The starting design is a nanobody that meets its target, xanthine phosphoribosyltransferase from Mollicutes, mainly through CDR3, with CDR1 and CDR2 reaching neighboring loops. The structures and binding effects described here are all computed, and it would take experiments to confirm them.

Target sequence: MEALKKKILEEGKVFPGEILKVDSFINHQIDVCLLDKIGEHFASKFSGVTKIVTIETSGIAFAVGASYHLGKVPVVFAKKETSAITKDDNYYAPSYSYTKKKEYQTFISKKYLSKNDRILIIDDFLATGNAVIALAEIIKQSGAEIVGVGIVIEKSFQSGRERILKQGLKLESCVRIKSLSDGISFE

Starting nanobody: QVQLQESGGGSVQAGGSLKLSCAASGRIPDDYTVGWFRQAPGQDREFVATINWRGSTSYADSVKGRFTISRDNAKNTGYLQMNSLKPEDTAVYYCAAIVVEDGPGGKYETYWGQGTQVTVSS

Co-folded model of the target and the binder:
């Protein structure tokens, strides 16, 4: 997606360790025109979607943007909690946050997922793939079908792409970053 | 908890060589980036080199051509081969494990080792 590549080159900031900051258009301020184009792009790649599932927080905006182009289907977002106590009315997937150094549960209320759903997973960044895998585990517990995974920015040099493809999931990324070690290069 | 253990520091004469090692243990994602940083007395910590899990490297201009970063992914160990050492290279060298997670851009954490002293005599 050329508009997103241009925005990353113009406004993205790269730091040692292959860290890309996109605060001015995705992570702190949202460029709504870009969000609309991203939603249209996802709608061109997936069909038969009845529900979009994402995870709090920044990916929610892009999931909503995609919904407007996919027949305004419901958007459900998973929440995170650190409590060890689980409730019968939720689906859970355990995970670990390396940035917060804590175990946590990703969860969605059972009343918002059903076996008749055809679900598109959307997230803004793909790095390790832990968020998508947790969502996939939750959706599988509900018996719903996963149509695929839509990612705004993929770091193809991290493990997330390989892990998602190993799950047999269709993965569509608006931008795939090949390297951040010598400027910004795209796949 | 992630723990980083540096080794290989010491004293050498100008023009000499040292090889630093950094063993990572604990709960760390497979695709973390190995980094080396250094801090001389009275100075800020400065970037030296990074290597990602696929082997792509980046170097500070001051060390290009003299230092080589490498890693053994099976052992969760990073290395810094330092050749043609200068007195200006004298510093405490810190290993870093840089972890970038899914979600918002810039969501990352850096785990630091305790540091190992490198002293280069003129």

Numbering runs sequentially along each chain. In CDR3, D102 hydrogen bonds to the target's backbone from A127 to A131, while E101 lies along target residues S97 to T99. CDR1's D31 and CDR2's W53 and R54 cover the target's F157 to S159. Each trial mutates the best design so far, called the parent.

## Trial 1: A proline in CDR3

What happens when CDR3 takes the mutation P104->N? Predicted affinity increases, and this design becomes the parent.

The proline simply rested against the target's N27. Asparagine makes backbone hydrogen bonds to target residues N27, S58 and D124, and its side chain bonds to T57 and S58. Proline has neither a backbone NH nor a polar side chain, so it probably left this polar site underused.

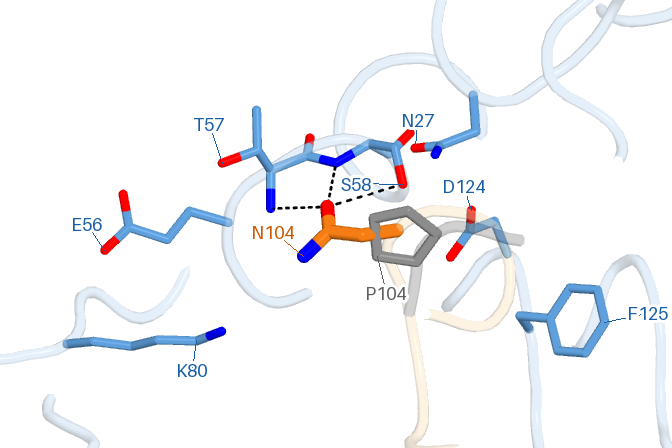
P104->N near target residues N27, T57, S58 and D124, with the old side chain in gray, the new one in orange and the target's residues in blue. In every panel, a dashed line is a polar contact in that particular model; the text counts only contacts that most of the models share.

## Trial 2: Histidine and isoleucine

How does D31->H + G106->I, in CDR1 and CDR3, compare with the parent? It ranks far lower.

D31 hydrogen bonded to the target's Q158 and S159, whereas histidine holds only S159. G106 grazed the target's F125, and isoleucine now leans on both F125 and K21. That extra contact does not rescue the design, and either mutation could be responsible for the drop.

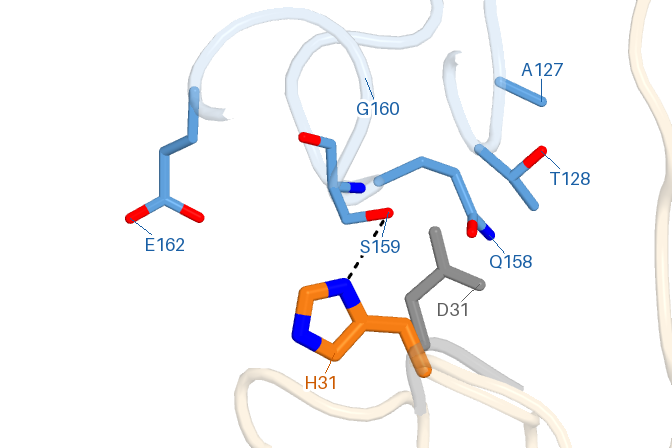
D31->H beside target residues Q158, S159 and E162.

## Trial 3: Changing two charges

What does R54->L + E101->K do to CDR2 and CDR3? Predicted affinity decreases sharply.

In the parent, R54 lies against the target's F157 and forms a salt bridge with E162. Leucine loses the bridge and only brushes F157. E101 hydrogen bonded to the target's Y98 backbone and to T99, but lysine finds no lasting contact. Reversing that charge plausibly hurts, although the two losses cannot be separated.

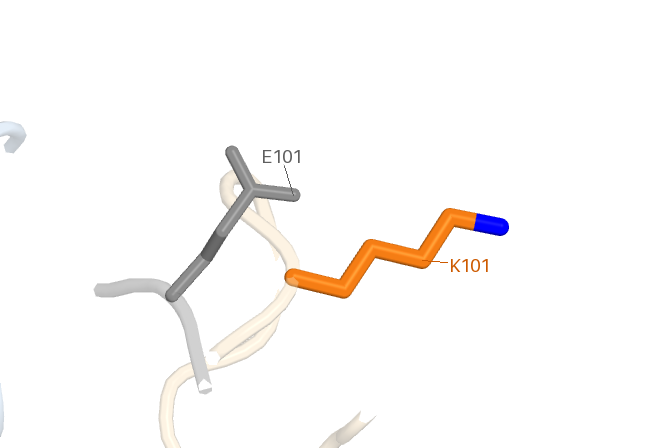
E101->K, with the old binder laid onto the new pose and no target residue close enough to draw.

## Trial 4: Three new side chains

How does the nanobody respond to D31->N in CDR1 plus D102->W + G106->K in CDR3? The design ranks much lower.

Tryptophan gives up D102's hydrogen bonds along the target's A127 to A131 and touches target Y104 instead. N31 keeps a bond to the target's Q158 but loses S159. K106 gains a salt bridge with target D124 and a hydrogen bond to target S58. The lost D102 network is a likely culprit, though it is not isolated here.

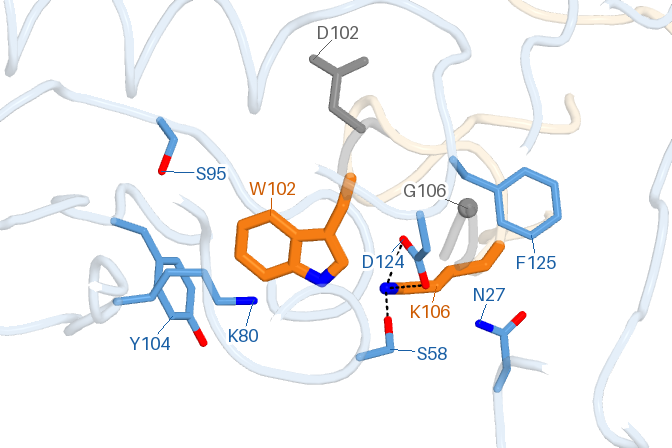
D102->W + G106->K near target residues S58, Y104, D124 and F125, with the old binder laid onto the new pose.

## Trial 5: Acid to amide

What about D102->N alone, which keeps the size of this CDR3 side chain and removes its charge? Predicted affinity is far lower.

Asparagine still bonds to the target's A127, T128 and G129, but no longer to the backbone of N130 and A131. Here a loop runs into a helix, an arrangement whose backbone NH groups typically welcome a negative charge. The site appears to want a carboxylate, which neither asparagine nor tryptophan supplies.

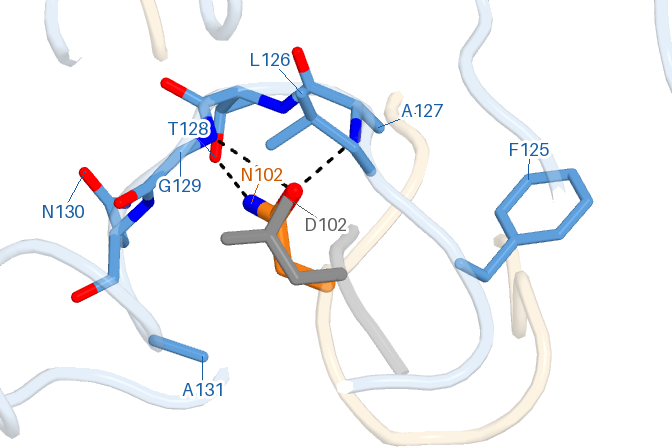
D102->N beside the target's F125 to A131 segment.

## Trial 6: A tyrosine and two glycines

Where does W53->Y + N104->G + K107->G, spanning CDR2 and CDR3, land? It ranks about level with the parent, which stays in place.

G104 loses asparagine's side-chain bonds but keeps the backbone bonds to target N27, S58 and D124. Y53 trades tryptophan's broad contact for a hydrogen bond to the target's S159 backbone, and position 107 only skims target T99 either way. The backbone at 104 may therefore supply much of the benefit of replacing proline, though the other mutations could mask a cost.

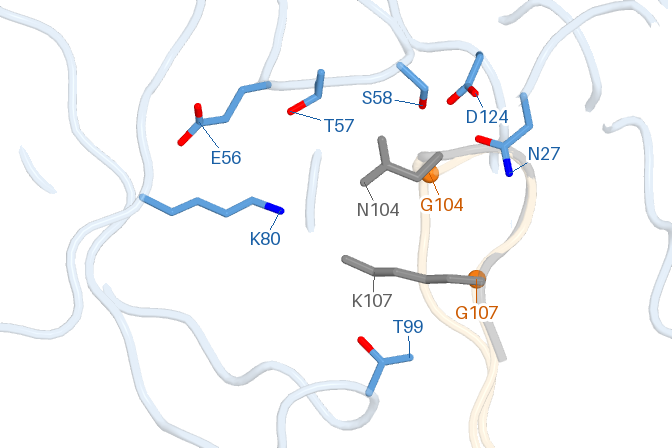
N104->G + K107->G near target residues N27, S58, T99 and D124.

## Trial 7: One aromatic for another

What does CDR2's W53->Y do by itself? Predicted affinity is essentially unchanged, and the parent is kept.

Tryptophan spread across the target's Q158, S159 and E162, while tyrosine rests on S159 alone. The larger ring's extra contact seems to be worth little.

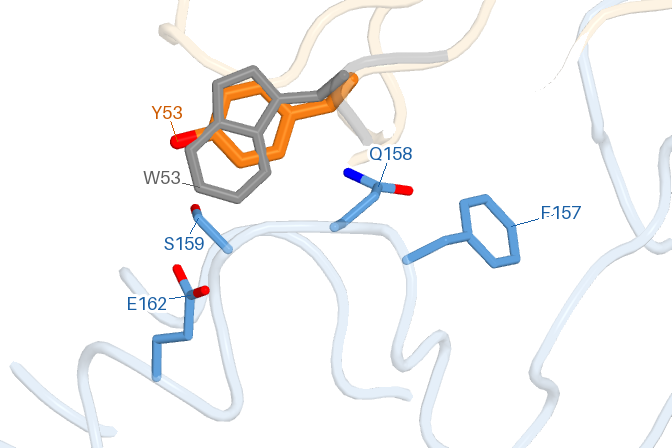
W53->Y beside target residues F157, Q158, S159 and E162.

## Trial 8: A mutation in each CDR

How does P29->M + N52->E + G103->Y fare? It ranks far lower, and the model cannot place the nanobody reliably.

In the parent, P29 touches the target's Y98, N52 hydrogen bonds to target E18, and G103 pairs backbone to backbone with target F125. Glutamate might be repelled by E18, and tyrosine might crowd the CDR3 loop, but with the pose uncertain these remain guesses.

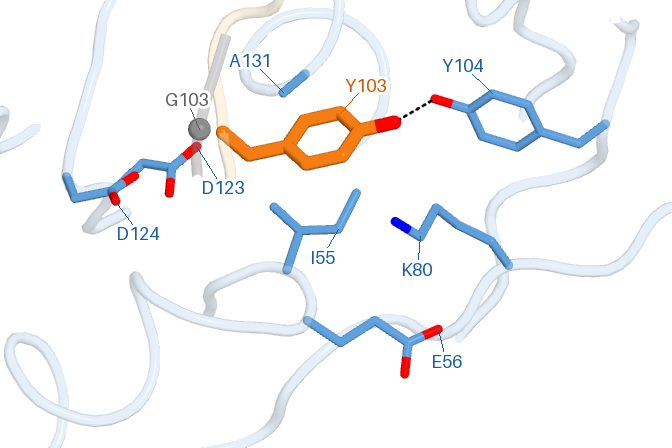
G103->Y near target residues E56, K80, D123 and D124.

## Trial 9: Slightly longer side chains

What follows from D31->E + V100->I, which adds a carbon each in CDR1 and CDR3? Predicted affinity is higher, and both mutations carry forward.

E31 keeps the negative charge and the hydrogen bonds to the target's S159, loses Q158 and reaches T128. V100 touched target A127 and made a backbone bond to Q158, whereas I100 nestles against Q158. The binder's W53 and R54 also gain bonds to the target's F157 backbone. The patch may fit better overall, but neither mutation can claim the credit alone.

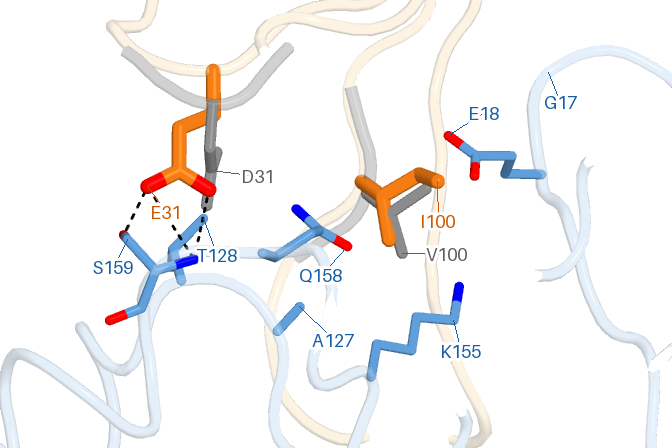
D31->E + V100->I near target residues A127, T128, Q158 and S159.

## Trial 10: Leucine at 104

How does CDR3 respond to N104->L? Predicted affinity decreases.

Leucine retains the backbone bonds to target S58 and D124 but loses asparagine's bond to the T57 backbone. Since glycine was tolerated in trial 6, the missing bond may matter less than putting a bulky, greasy group in a polar site.

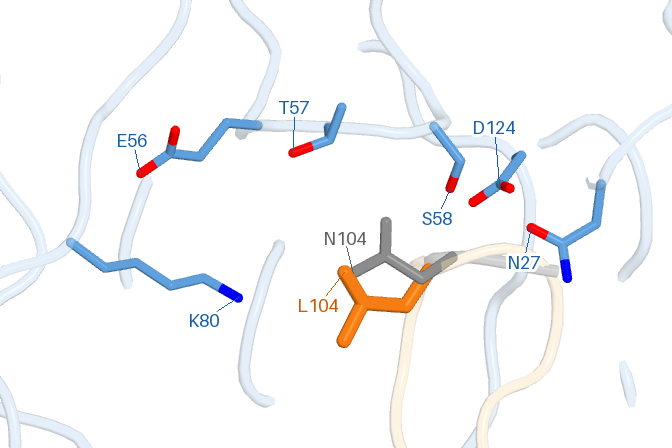
N104->L among target residues N27, T57, S58 and D124.

## Trial 11: Tyrosine, serine and aspartate

What is the effect of W53->Y in CDR2 together with I100->S + K107->D in CDR3? The design ranks higher and becomes the new parent.

S100 exchanges isoleucine's contact with the target's Q158 for a hydrogen bond to K155. D107 touches and hydrogen bonds to target T99, just as lysine did in the parent. Y53 loses tryptophan's bond to the target's F157 backbone and makes only glancing contact. W53->Y was neutral in an earlier parent, which points toward the CDR3 mutations. The new bond could help, as could the charge reversal near the target's lysines, but neither is tested alone.

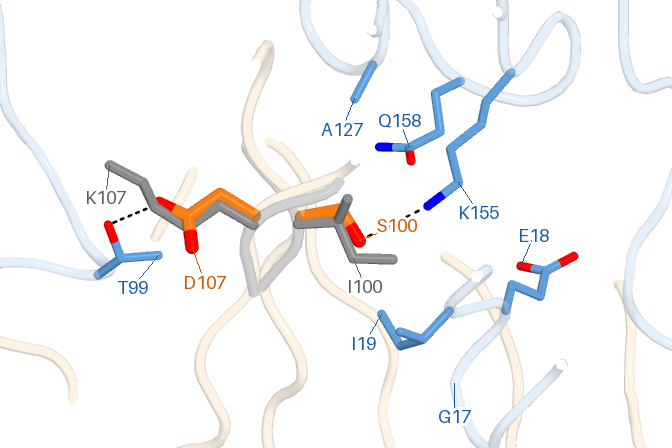
I100->S + K107->D near target residues T99, K155 and Q158.

## Trial 12: Isoleucine at 106

What does G106->I do as the only mutation in CDR3? Predicted affinity is lower.

Glycine's faint contact with the target's F125 gives way to faint contacts with K21 and N27. Meanwhile the binder's G103 loses its backbone bond to F125, and N104 loses those to target N27 and D124. A branched side chain probably distorts the loop. Both earlier designs that replaced this glycine also ranked lower.

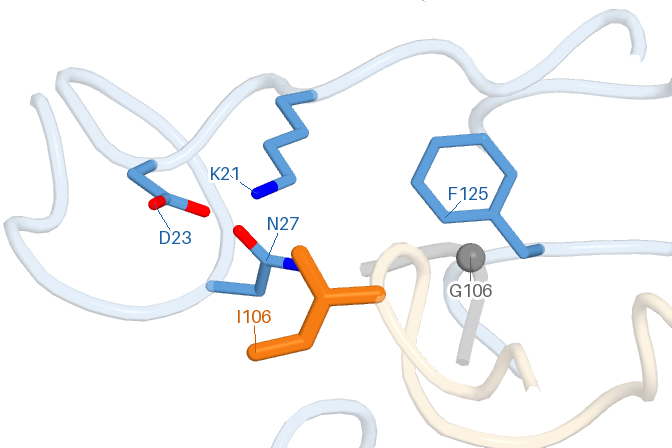
G106->I near target residues K21, N27 and F125.

## Trial 13: Three hydrophobic side chains

How does E31->Y + G103->F + G105->V, in CDR1 and CDR3, turn out? It ranks far below the parent, with no dependable binding pose.

In the parent, E31 hydrogen bonds to the target's Q158 and S159, while the backbones of G103 and G105 bond to target F125, S58 and D124. Added bulk may prevent that close approach. As in trial 8, an aromatic at 103 accompanies an uncertain pose, but other mutations share the suspicion.

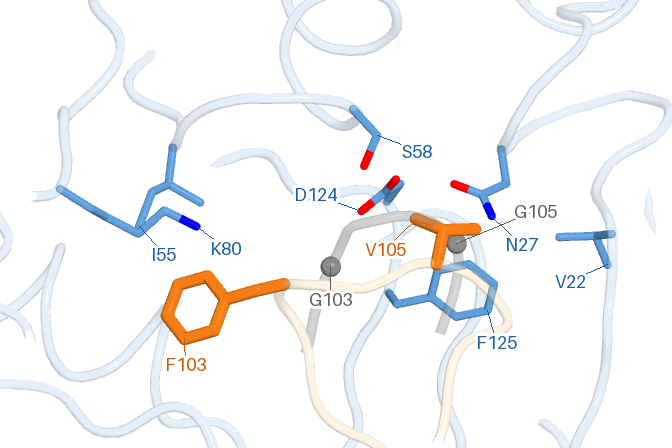
G103->F + G105->V near target residues N27, S58, D124 and F125.

## Trial 14: An acid in CDR2

What difference does S56->D make? Predicted affinity holds about steady, so the parent stays.

Serine's hydrogen bond to the target's S181 disappears, and aspartate sits near the like-charged target E18. Both changes look unfavorable, and the contacts do not clearly explain why the design tolerates them.

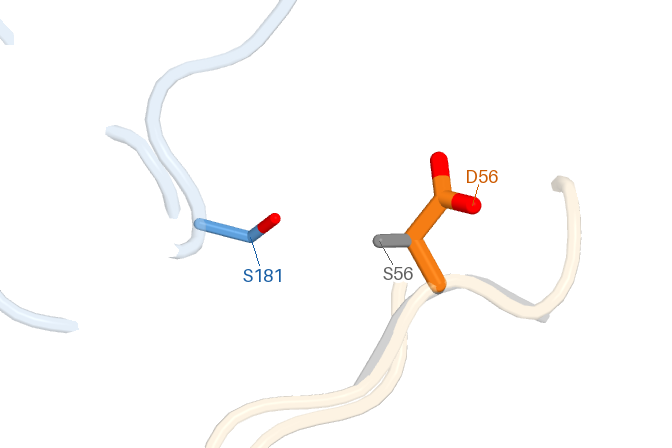
S56->D beside the target's S181.

## Trial 15: Two aromatic rings

What comes of T50->Y + I98->F, in CDR2 and CDR3? This design ranks lower.

T50 scarcely reached the target's G17, whereas tyrosine covers P16, G17, E18 and S181. Position 98 shifts from target G17 and I19 to P16 and G17, and the binder's S56 loses its bond to S181. The two rings may crowd the same patch, though their separate effects are unknown.

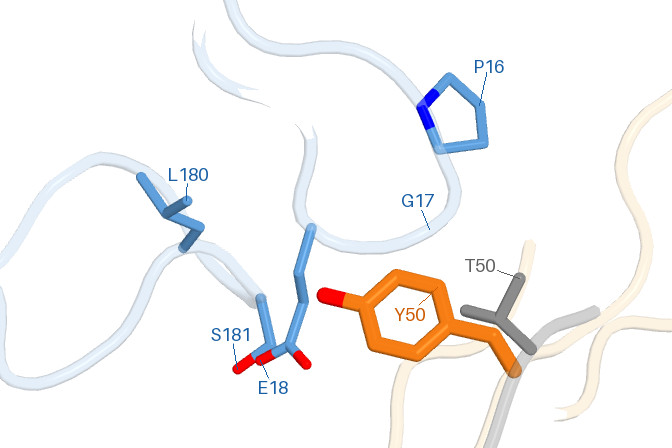
T50->Y near target residues P16, G17, E18 and S181.

## What this target wants

The best design comes from trial 11 and differs from the start by D31->E + W53->Y + V100->S + P104->N + K107->D. Its predicted affinity is far higher than the starting nanobody's, and its interface is modelled with confidence.

Final nanobody: QVQLQESGGGSVQAGGSLKLSCAASGRIPDEYTVGWFRQAPGQDREFVATINYRGSTSYADSVKGRFTISRDNAKNTGYLQMNSLKPEDTAVYYCAAIVSEDGNGGDYETYWGQGTQVTVSS

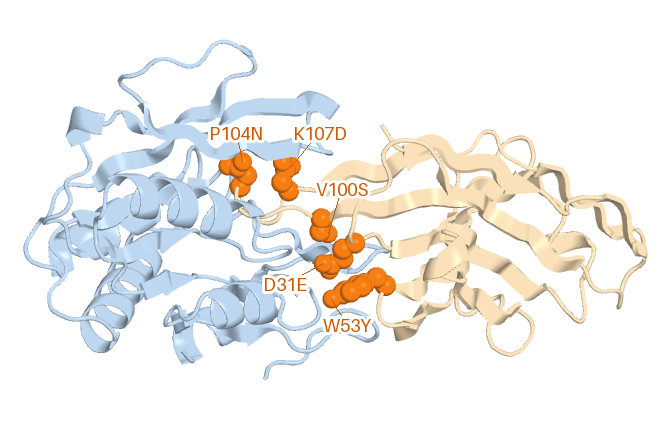
The final complex, with the target in pale blue, the binder in pale orange and the side chains that differ from the start as orange spheres.

The predictions favor a CDR3 anchored by D102, whose charge suits the target's backbone from A127 to A131. After it, they favor a compact turn that bonds through its own backbone: glycines at 103, 105 and 106, and asparagine at 104, where glycine may also serve. The evidence is firmest at 102, 104 and 106, each tested alone.

Mutations tested in combination suggest keeping E101 along the target's S97 to T99, an acid at 31 facing Q158 and S159, and R54 paired with target E162. S100 and D107 belong to the best design without individual proof, and position 53 accepts either tryptophan or tyrosine.

The predictions argue against neutralizing D102, placing proline or leucine at 104, adding bulk to the glycines, or putting aromatics at both 50 and 98. In these models, well-placed polar groups serve this target better than extra hydrophobic contact.